The target is a DUF4258 domain-containing protein from Sphingomonadaceae.

Target sequence: MIGTHYAVNAPMTNHALCRQQQRSIPQAVIDALLDFGERRPAGDGAESVYFTKRTWRRFASYVGVAVKGFERYRSCYVIEARDGTIVTAAFRH

Starting nanobody, numbered sequentially along the chain: QVQLQESGGGLVQAGGSLRLSCAASGRTFSIRVMGWFRKAPGKEREFVAAIRLISGGTYYADSVKGRFAFSRDNAKNTVYLQMNSLKPEDTAVYYCVAARESSYYFRKPEFYDYWGQGTQVTVSS

The two are predicted to dock like this:
């Protein structure tokens, strides 16, 4: 089962568009992070969402061989505001 | 190919509680987000709550946060909305909604593929 349940061309918030460029981090990666990612508080009710070794493994098991298309994004994270807005989508360094 | 059936609506006095239920049937294995919208006379449909079925993460409109609670019974393909401290402004037809895709645009009604018929909630002052 490959990425069939993730919208590749779903609209992004203005913040996400301003910060990451549409070609750098696909919306499917953002949606995968929101479904599988580890969460930590980031102030004012916002959360940092990112893959750990464990959560990446769960994601990989879910999408199967399709995970090869996602591997370059393993270091991605998002900041999700309290209202669900994605304020940041970027690579961890 | 997915049918949603709401129940649990009714008439309640302000300050009271109701629990809405939504049972999903059909090709339910394909559903990734479920939620609730409401429609009051003279107003547009308003997002109330949603749950991401993979993570279990819940999201609420600011107007209901702290008063409404989402839960799920995975064995029965059923979600619940516990509505506490009800106010007259909560009066509306409540619609269960579901989407086949996982997306962060869950607050927009256009995101949802399936809609129930609605259940009336009336809160008297």
């Amino acid at each position: 089962m490959i990425g069939t349940h993730y919208a590749v061309n779903a609209p992004m918030t203005n913040h996400a568009l301003c910060r990451q460029q549409q070609r750098s981090i696909p919306q499917a990666v953002i949606d995968a992070l929101l479904d599988f990612g580890e969460r930590r508080p980031a102030g004012d009710g916002a959360e940092s969402v990112y893959f750990t070794k464990r959560t990446w493994r769960r994601f990989a098991s879910y999408v199967g061989v399709a995970v090869k298309g996602f591997e370059r994004y393993r270091s991605c994270y998002v900041i999700e505001a309290r209202d669900g807005t994605i304020v940041t989508a970027a690579f961890r360094h | 190919q997915v049918q949603l059936q709401e129940s649990g609506g009714g008439l309640v006095q302000a300050g009271g509680s109701l629990r809405l239920s939504c049972a999903a049937s059909g090709r339910t294995f394909s559903i990734r987000v479920m939620g609730w919208f409401r429609k009051a006379p003279g107003k547009e449909r308003e997002f109330v709550a949603a749950i991401r079925l993979i993570s279990g993460g819940t999201y609420y409109a600011d107007s209901v946060k702290g008063r409404f609670a989402f839960s799920r019974d995975n064995a029965k393909n059923t979600v619940y909305l516990q509505m506490n401290s009800l106010k007259p402004e909560d009066t509306a037809v409540y619609y269960c909604v579901a989407a086949r895709e996982s997306s962060y645009y869950f607050r927009k009604p256009e995101f949802y593929d399936y809609w129930g018929q609605g259940t009336q909630v009336t809160v008297s002052s």

All structures and effects on binding below are computed by a structure prediction model, not measured.

## Mutant 1: R52K

R52K is predicted to destabilize the complex. In the starting binder, Arg52 of CDR2 rests against the target's Leu34 and forms a salt bridge with its Asp35. With lysine, the model cannot place the binder reliably. Positive charge alone seems insufficient, perhaps because arginine's reach and broad guanidinium group also matter.

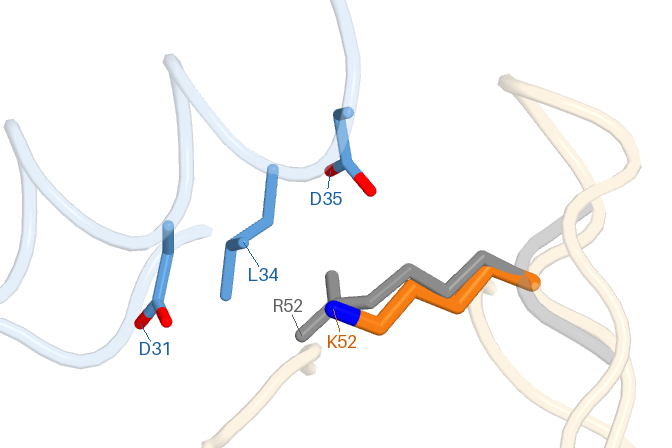
R52K overlaid on the earlier pose near Asp31, Leu34 and Asp35, with the old side chain gray, the new one orange and target residues blue. Each close-up shows one of several predicted models, with close polar atoms joined by dashes; the discussion ignores those that don't recur across predictions.

## Mutant 2: S55Y and Y104I

This pair underperforms the starting design in silico. Binder Ser55 originally touches target Asp35, while Tyr104 in CDR3 lies against a largely nonpolar target patch including Pro11, Met12, Ile30, Leu34 and Ile86. The mutant has no dependable pose, and the two substitutions cannot be judged separately.

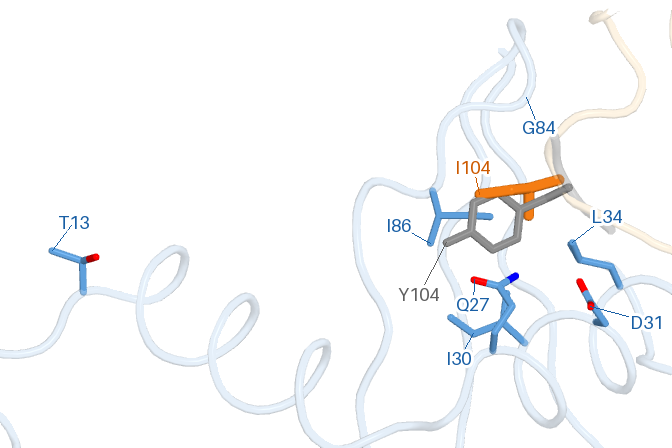
Y104I with target Gln27, Ile30, Asp31, Leu34 and Ile86.

## Mutant 3: R52W and Y59E

With R52W and Y59E, computed binding goes down. Tryptophan cannot reproduce Arg52's salt bridge to target Asp35. Tyr59, also in CDR2, hydrogen-bonds to target Glu80, and a glutamate there would bring like charges together. Either problem could explain why the model finds no convincing pose.

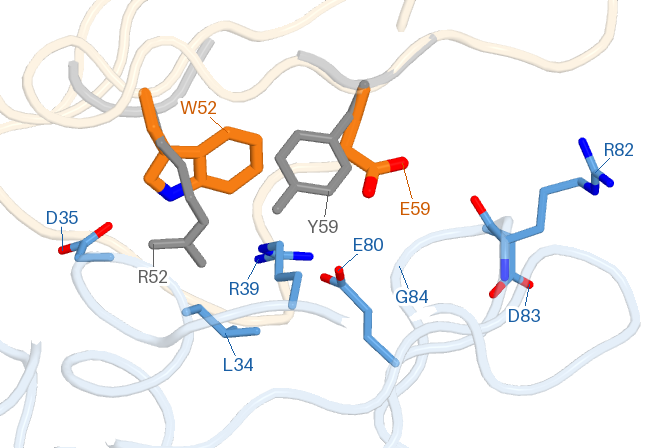
R52W and Y59E overlaid on the earlier pose near target Asp35, Arg39 and Glu80.

## Mutant 4: S55Y and F111H

The model rates the binder carrying S55Y and F111H far more likely to bind, making it the best design so far. Tyr55 keeps serine's contact with target Asp35 and also reaches Arg39, whose guanidinium group is a good partner for an aromatic ring. Position 111 in CDR3 has no consistent target contact before or after.

The binder also shifts. Its Arg52 trades target Asp35 for a salt bridge with Glu80, despite coming near the positive Arg39, and its Arg32 pairs with Asp35 instead. Binder Tyr104 leaves target Met12 and Gln27. The gain belongs to the two substitutions together.

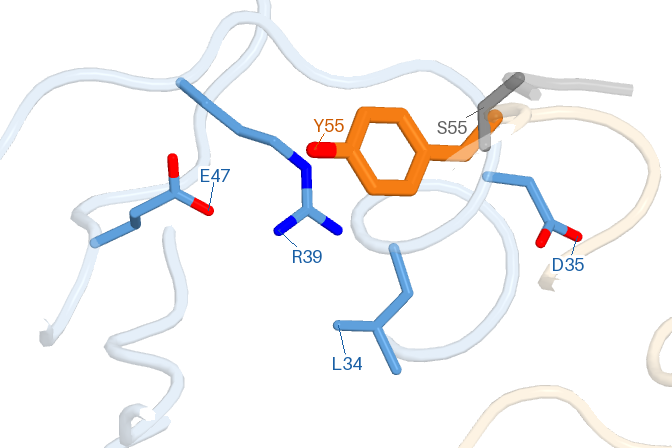
S55Y with target Leu34, Asp35, Arg39 and Glu47.

## Mutant 5: Y104L and Y105A

Together, Y104L and Y105A are predicted to be very harmful. In the best design so far, Tyr104 no longer touches the target consistently, and Tyr105 leans on target Asn14. The mutant cannot be placed with confidence. So little lost contact hardly explains the drop; an altered CDR3 shape is one possibility.

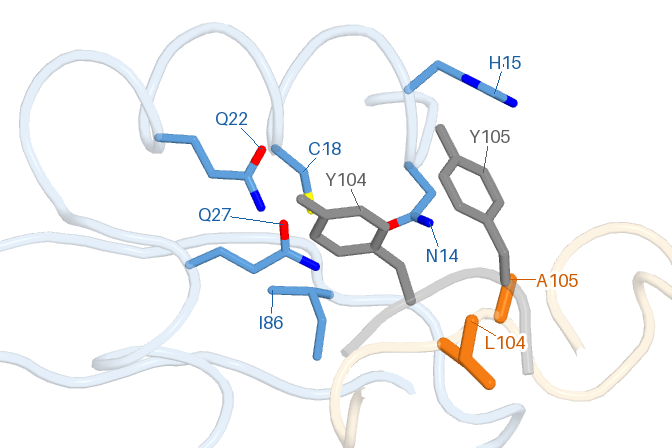
Y104L and Y105A overlaid on the earlier pose near target Asn14, His15 and Gln27.

## Mutant 6: Y104I

Y104I alone is predicted to stabilize the complex and is carried forward. Neither side chain holds a steady target contact, so the benefit is probably indirect. As the pose adjusts, binder Arg52 gains a hydrogen bond to the backbone of target Gly84 and Tyr59 meets target Asp83, although binder Lys65 approaches the like-charged target Arg82.

This design differs from mutant 2 only by F111H. His111 therefore matters to the prediction in this background, even without a direct contact.

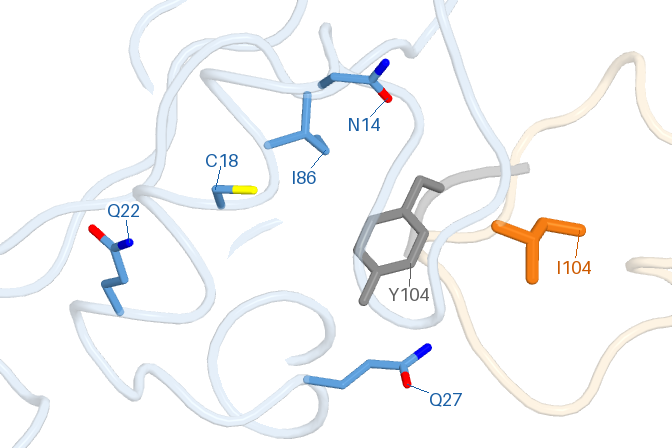
Y104I with target Asn14, Cys18, Gln22, Gln27 and Ile86.

## Mutant 7: Y55N and Y59Q

Computed binding falls sharply with Y55N and Y59Q. Binder Tyr55 covers target Asp35 and Arg39, while Tyr59 hydrogen-bonds to Glu80 and lies along Asp83 and Gly84. Amides can still form hydrogen bonds, but offer much less surface than these rings, which may be why no reliable pose remains.

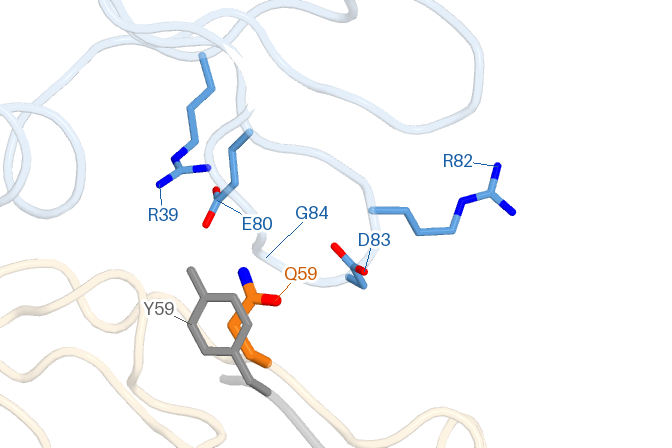
Y59Q with target Arg39, Glu80, Arg82, Asp83 and Gly84.

## Mutant 8: F29S

F29S leaves the binder far less likely to bind, by the model, and its placement becomes uncertain. Phe29 in CDR1 has no regular target contact, so the interface offers no explanation. A phenylalanine here often tucks into the nanobody itself, and serine may leave the loop poorly supported.

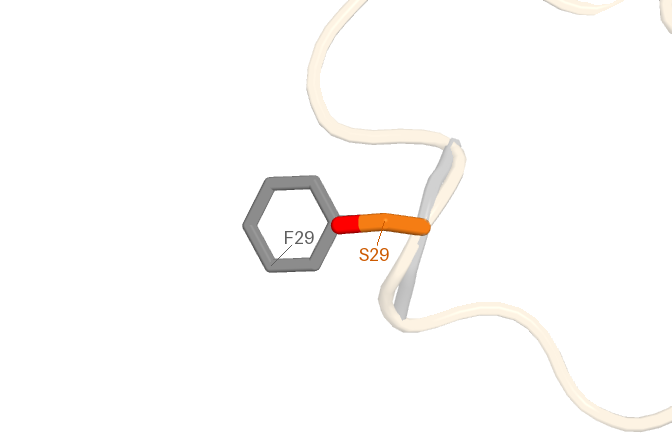
F29S overlaid on the earlier pose, with no target residue close enough to draw.

## Mutant 9: E101Y and Y105N

This CDR3 pair outperforms the best design so far in silico and replaces it. Glu101's hydrogen bond to target Gln27 gives way to a tyrosine that only grazes Gln27 and Asp31. Tyr105 had merely brushed target Leu17, and Asn105 has no lasting contact. In the shifted pose, binder Arg32 hydrogen-bonds to target Tyr62. Removing a negative charge near Asp31 may help, but neither substitution is tested alone.

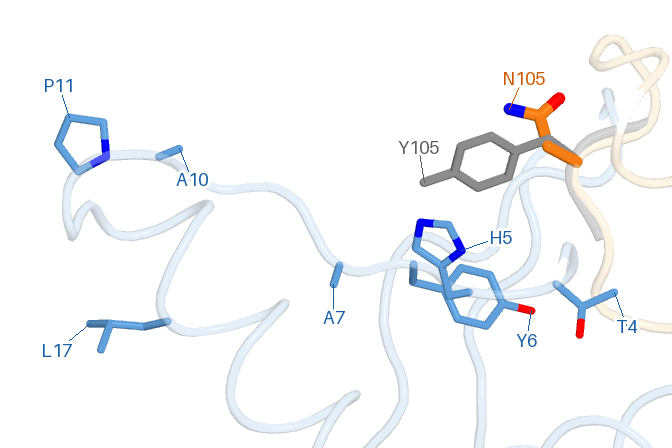
Y105N with target His5, Tyr6, Ala10, Pro11 and Leu17.

## Mutant 10: R52Y

R52Y is predicted to be harmful. Binder Arg52 links target Leu34, Glu80 and the Gly84 backbone, whereas tyrosine manages only a hydrogen bond to Glu80. The binder moves, its Tyr59 switching from target Glu80 to Glu47 and its Ile54 leaving target Tyr62. New CDR3 contacts with target Asp31 and Thr85 apparently do not compensate. As with lysine, the result suggests that arginine's shape and charge work together here.

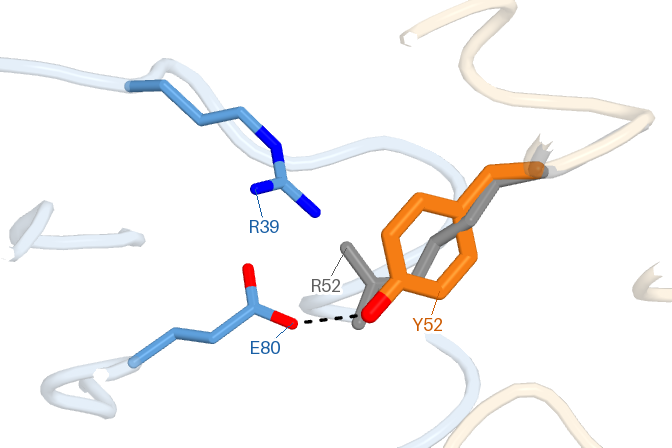
R52Y with target Arg39 and Glu80, the old binder overlaid on the new pose.

## Mutant 11: R32T and S103E

R32T with S103E is predicted to destabilize the complex severely, leaving no trustworthy pose. Threonine is probably too short to keep Arg32's hydrogen bond to target Tyr62. Binder Ser103 hydrogen-bonds to target Gln27 and Asp31, and glutamate would add both bulk and negative charge beside that aspartate. Either substitution could be responsible.

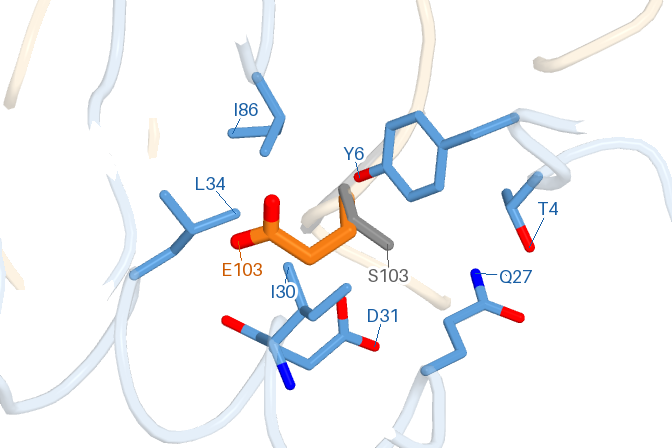
S103E overlaid on the earlier pose near target Gln27, Ile30, Asp31 and Leu34.

## Mutant 12: I104V

I104V is predicted to be harmless but brings no gain, so isoleucine stays. Neither residue engages the target steadily. Both branch at the beta carbon, and valine may preserve whatever influence isoleucine has on the loop.

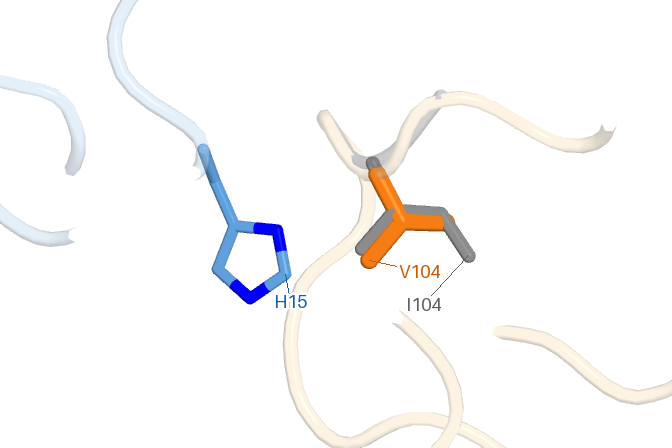
I104V near target His15, the old binder overlaid on the new pose.

## Mutant 13: Y55F and Y59F

Removing both hydroxyls through Y55F and Y59F sends computed binding far down. Phe59 still lies against target Glu80, Asp83 and Gly84 but cannot hydrogen-bond to Glu80. Phe55 leaves target Arg39 for Phe36 and Arg58, staying on Asp35 and adding a backbone hydrogen bond to it. Binder Arg52 also loses its bond to target Gly84. Aromatic packing alone appears insufficient for at least one of these positions.

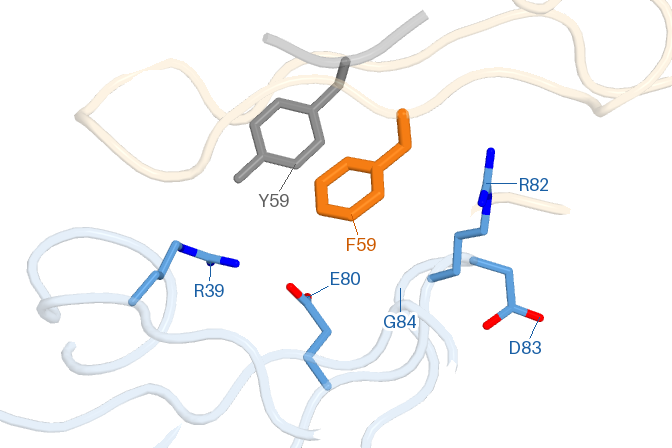
Y59F with target Arg39, Glu80, Arg82, Asp83 and Gly84.

## Mutant 14: Y55V and F106A

The Y55V and F106A mutant underperforms badly in silico. Val55 only skims target Leu34 and Asp35, and Ala106 in CDR3 loses phenylalanine's contact with target Gly84. The pose changes, weakening the hold of binder Arg52 and Tyr59 on the target's Glu80 to Gly84 stretch. New contacts with target Tyr6, Thr13 and His15 seem a poor exchange for the two rings.

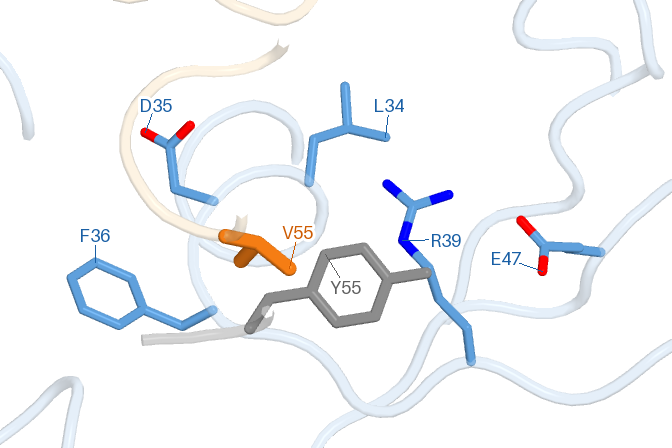
Y55V with target Leu34, Asp35, Phe36, Arg39 and Glu47.

## Mutant 15: Y101F and E110H

Computed binding is essentially unchanged by Y101F and E110H, and the pair is not kept. Phe101 brushes target Gln27 and Asp31 as tyrosine does, along with His5, while position 110 stays without a steady contact. Binder Arg107 gains a hydrogen bond to the backbone of target Asp83, to no evident advantage. The hydroxyl at 101 looks dispensable.

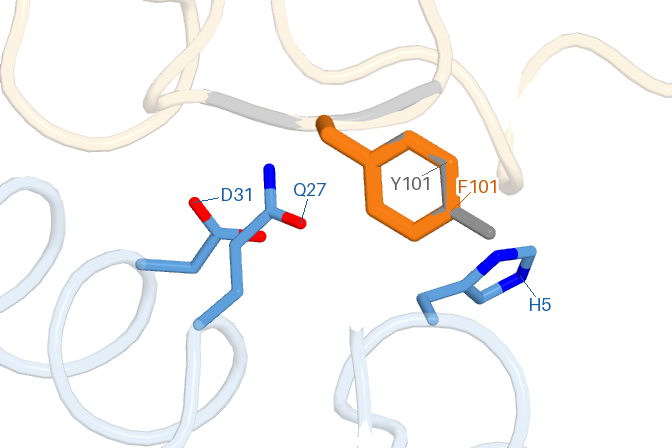
Y101F with target His5, Gln27 and Asp31, the old binder overlaid on the new pose.

## Mutant 16: Y59N and S103D

By the model, Y59N and S103D make binding much less likely. Asn59 reaches the backbone of target Arg82 but gives up tyrosine's contacts with Glu80, Asp83 and Gly84. Asp103 gains a salt bridge with target Arg19, yet loses serine's bond to Gln27 and sits close to the negative Asp31. In the altered pose, binder Arg32 and Arg52 lose their bonds to target Tyr62 and Gly84. One new salt bridge apparently cannot repay these losses.

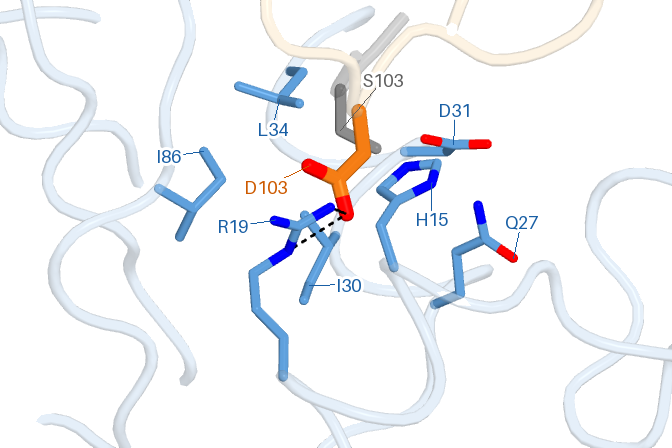
S103D with target His15, Arg19, Gln27 and Asp31, the old binder overlaid on the new pose.

## What the predictions favor

The best design overall is mutant 9, which carries S55Y, E101Y, Y104I, Y105N and F111H. It far outperforms the starting nanobody in silico, and its interface is predicted with confidence.

Its sequence is: QVQLQESGGGLVQAGGSLRLSCAASGRTFSIRVMGWFRKAPGKEREFVAAIRLIYGGTYYADSVKGRFAFSRDNAKNTVYLQMNSLKPEDTAVYYCVAARYSSINFRKPEHYDYWGQGTQVTVSS

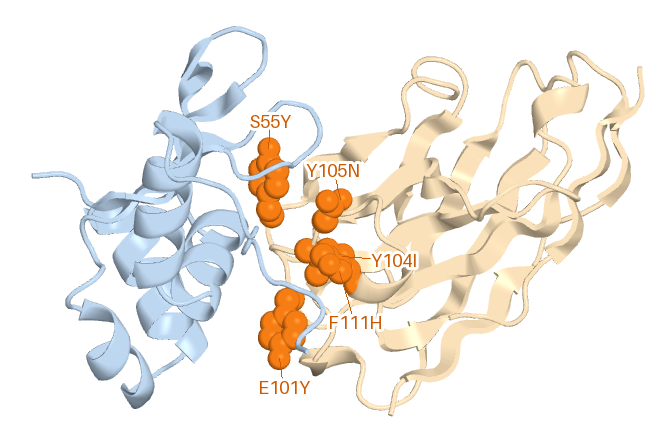
The final complex, with the target pale blue, the binder pale orange and side chains that differ from the start as orange spheres.

The predictions favor a binder whose CDR2 spans the target's helical Leu34 to Phe36 segment and its Glu80 to Gly84 stretch. Position 52 is best served by arginine, pairing with Glu80 and the Gly84 backbone. Ile54 supplies nonpolar packing on target Phe36 and Tyr62. Tyrosine is favored at 55, over target Asp35 and Arg39, and at 59, where the ring packs and the hydroxyl bonds to Glu80, although replacements for these tyrosines were only tested in pairs.

Around this core, the modelled interface uses Arg32 to reach target Tyr62, Phe106 to cover Gly84, and small polar serines at 102 and 103 to bond with Gln27, Asp31 and Asp35. Isoleucine or valine suits 104, and either tyrosine or phenylalanine appears acceptable at 101.

The predictions argue against replacing Arg52, shrinking the interface rings, or placing acidic side chains at 59 and 103 beside the target's own carboxylates. They also favor keeping Phe29 and His111, which influence computed binding without steadily touching the target.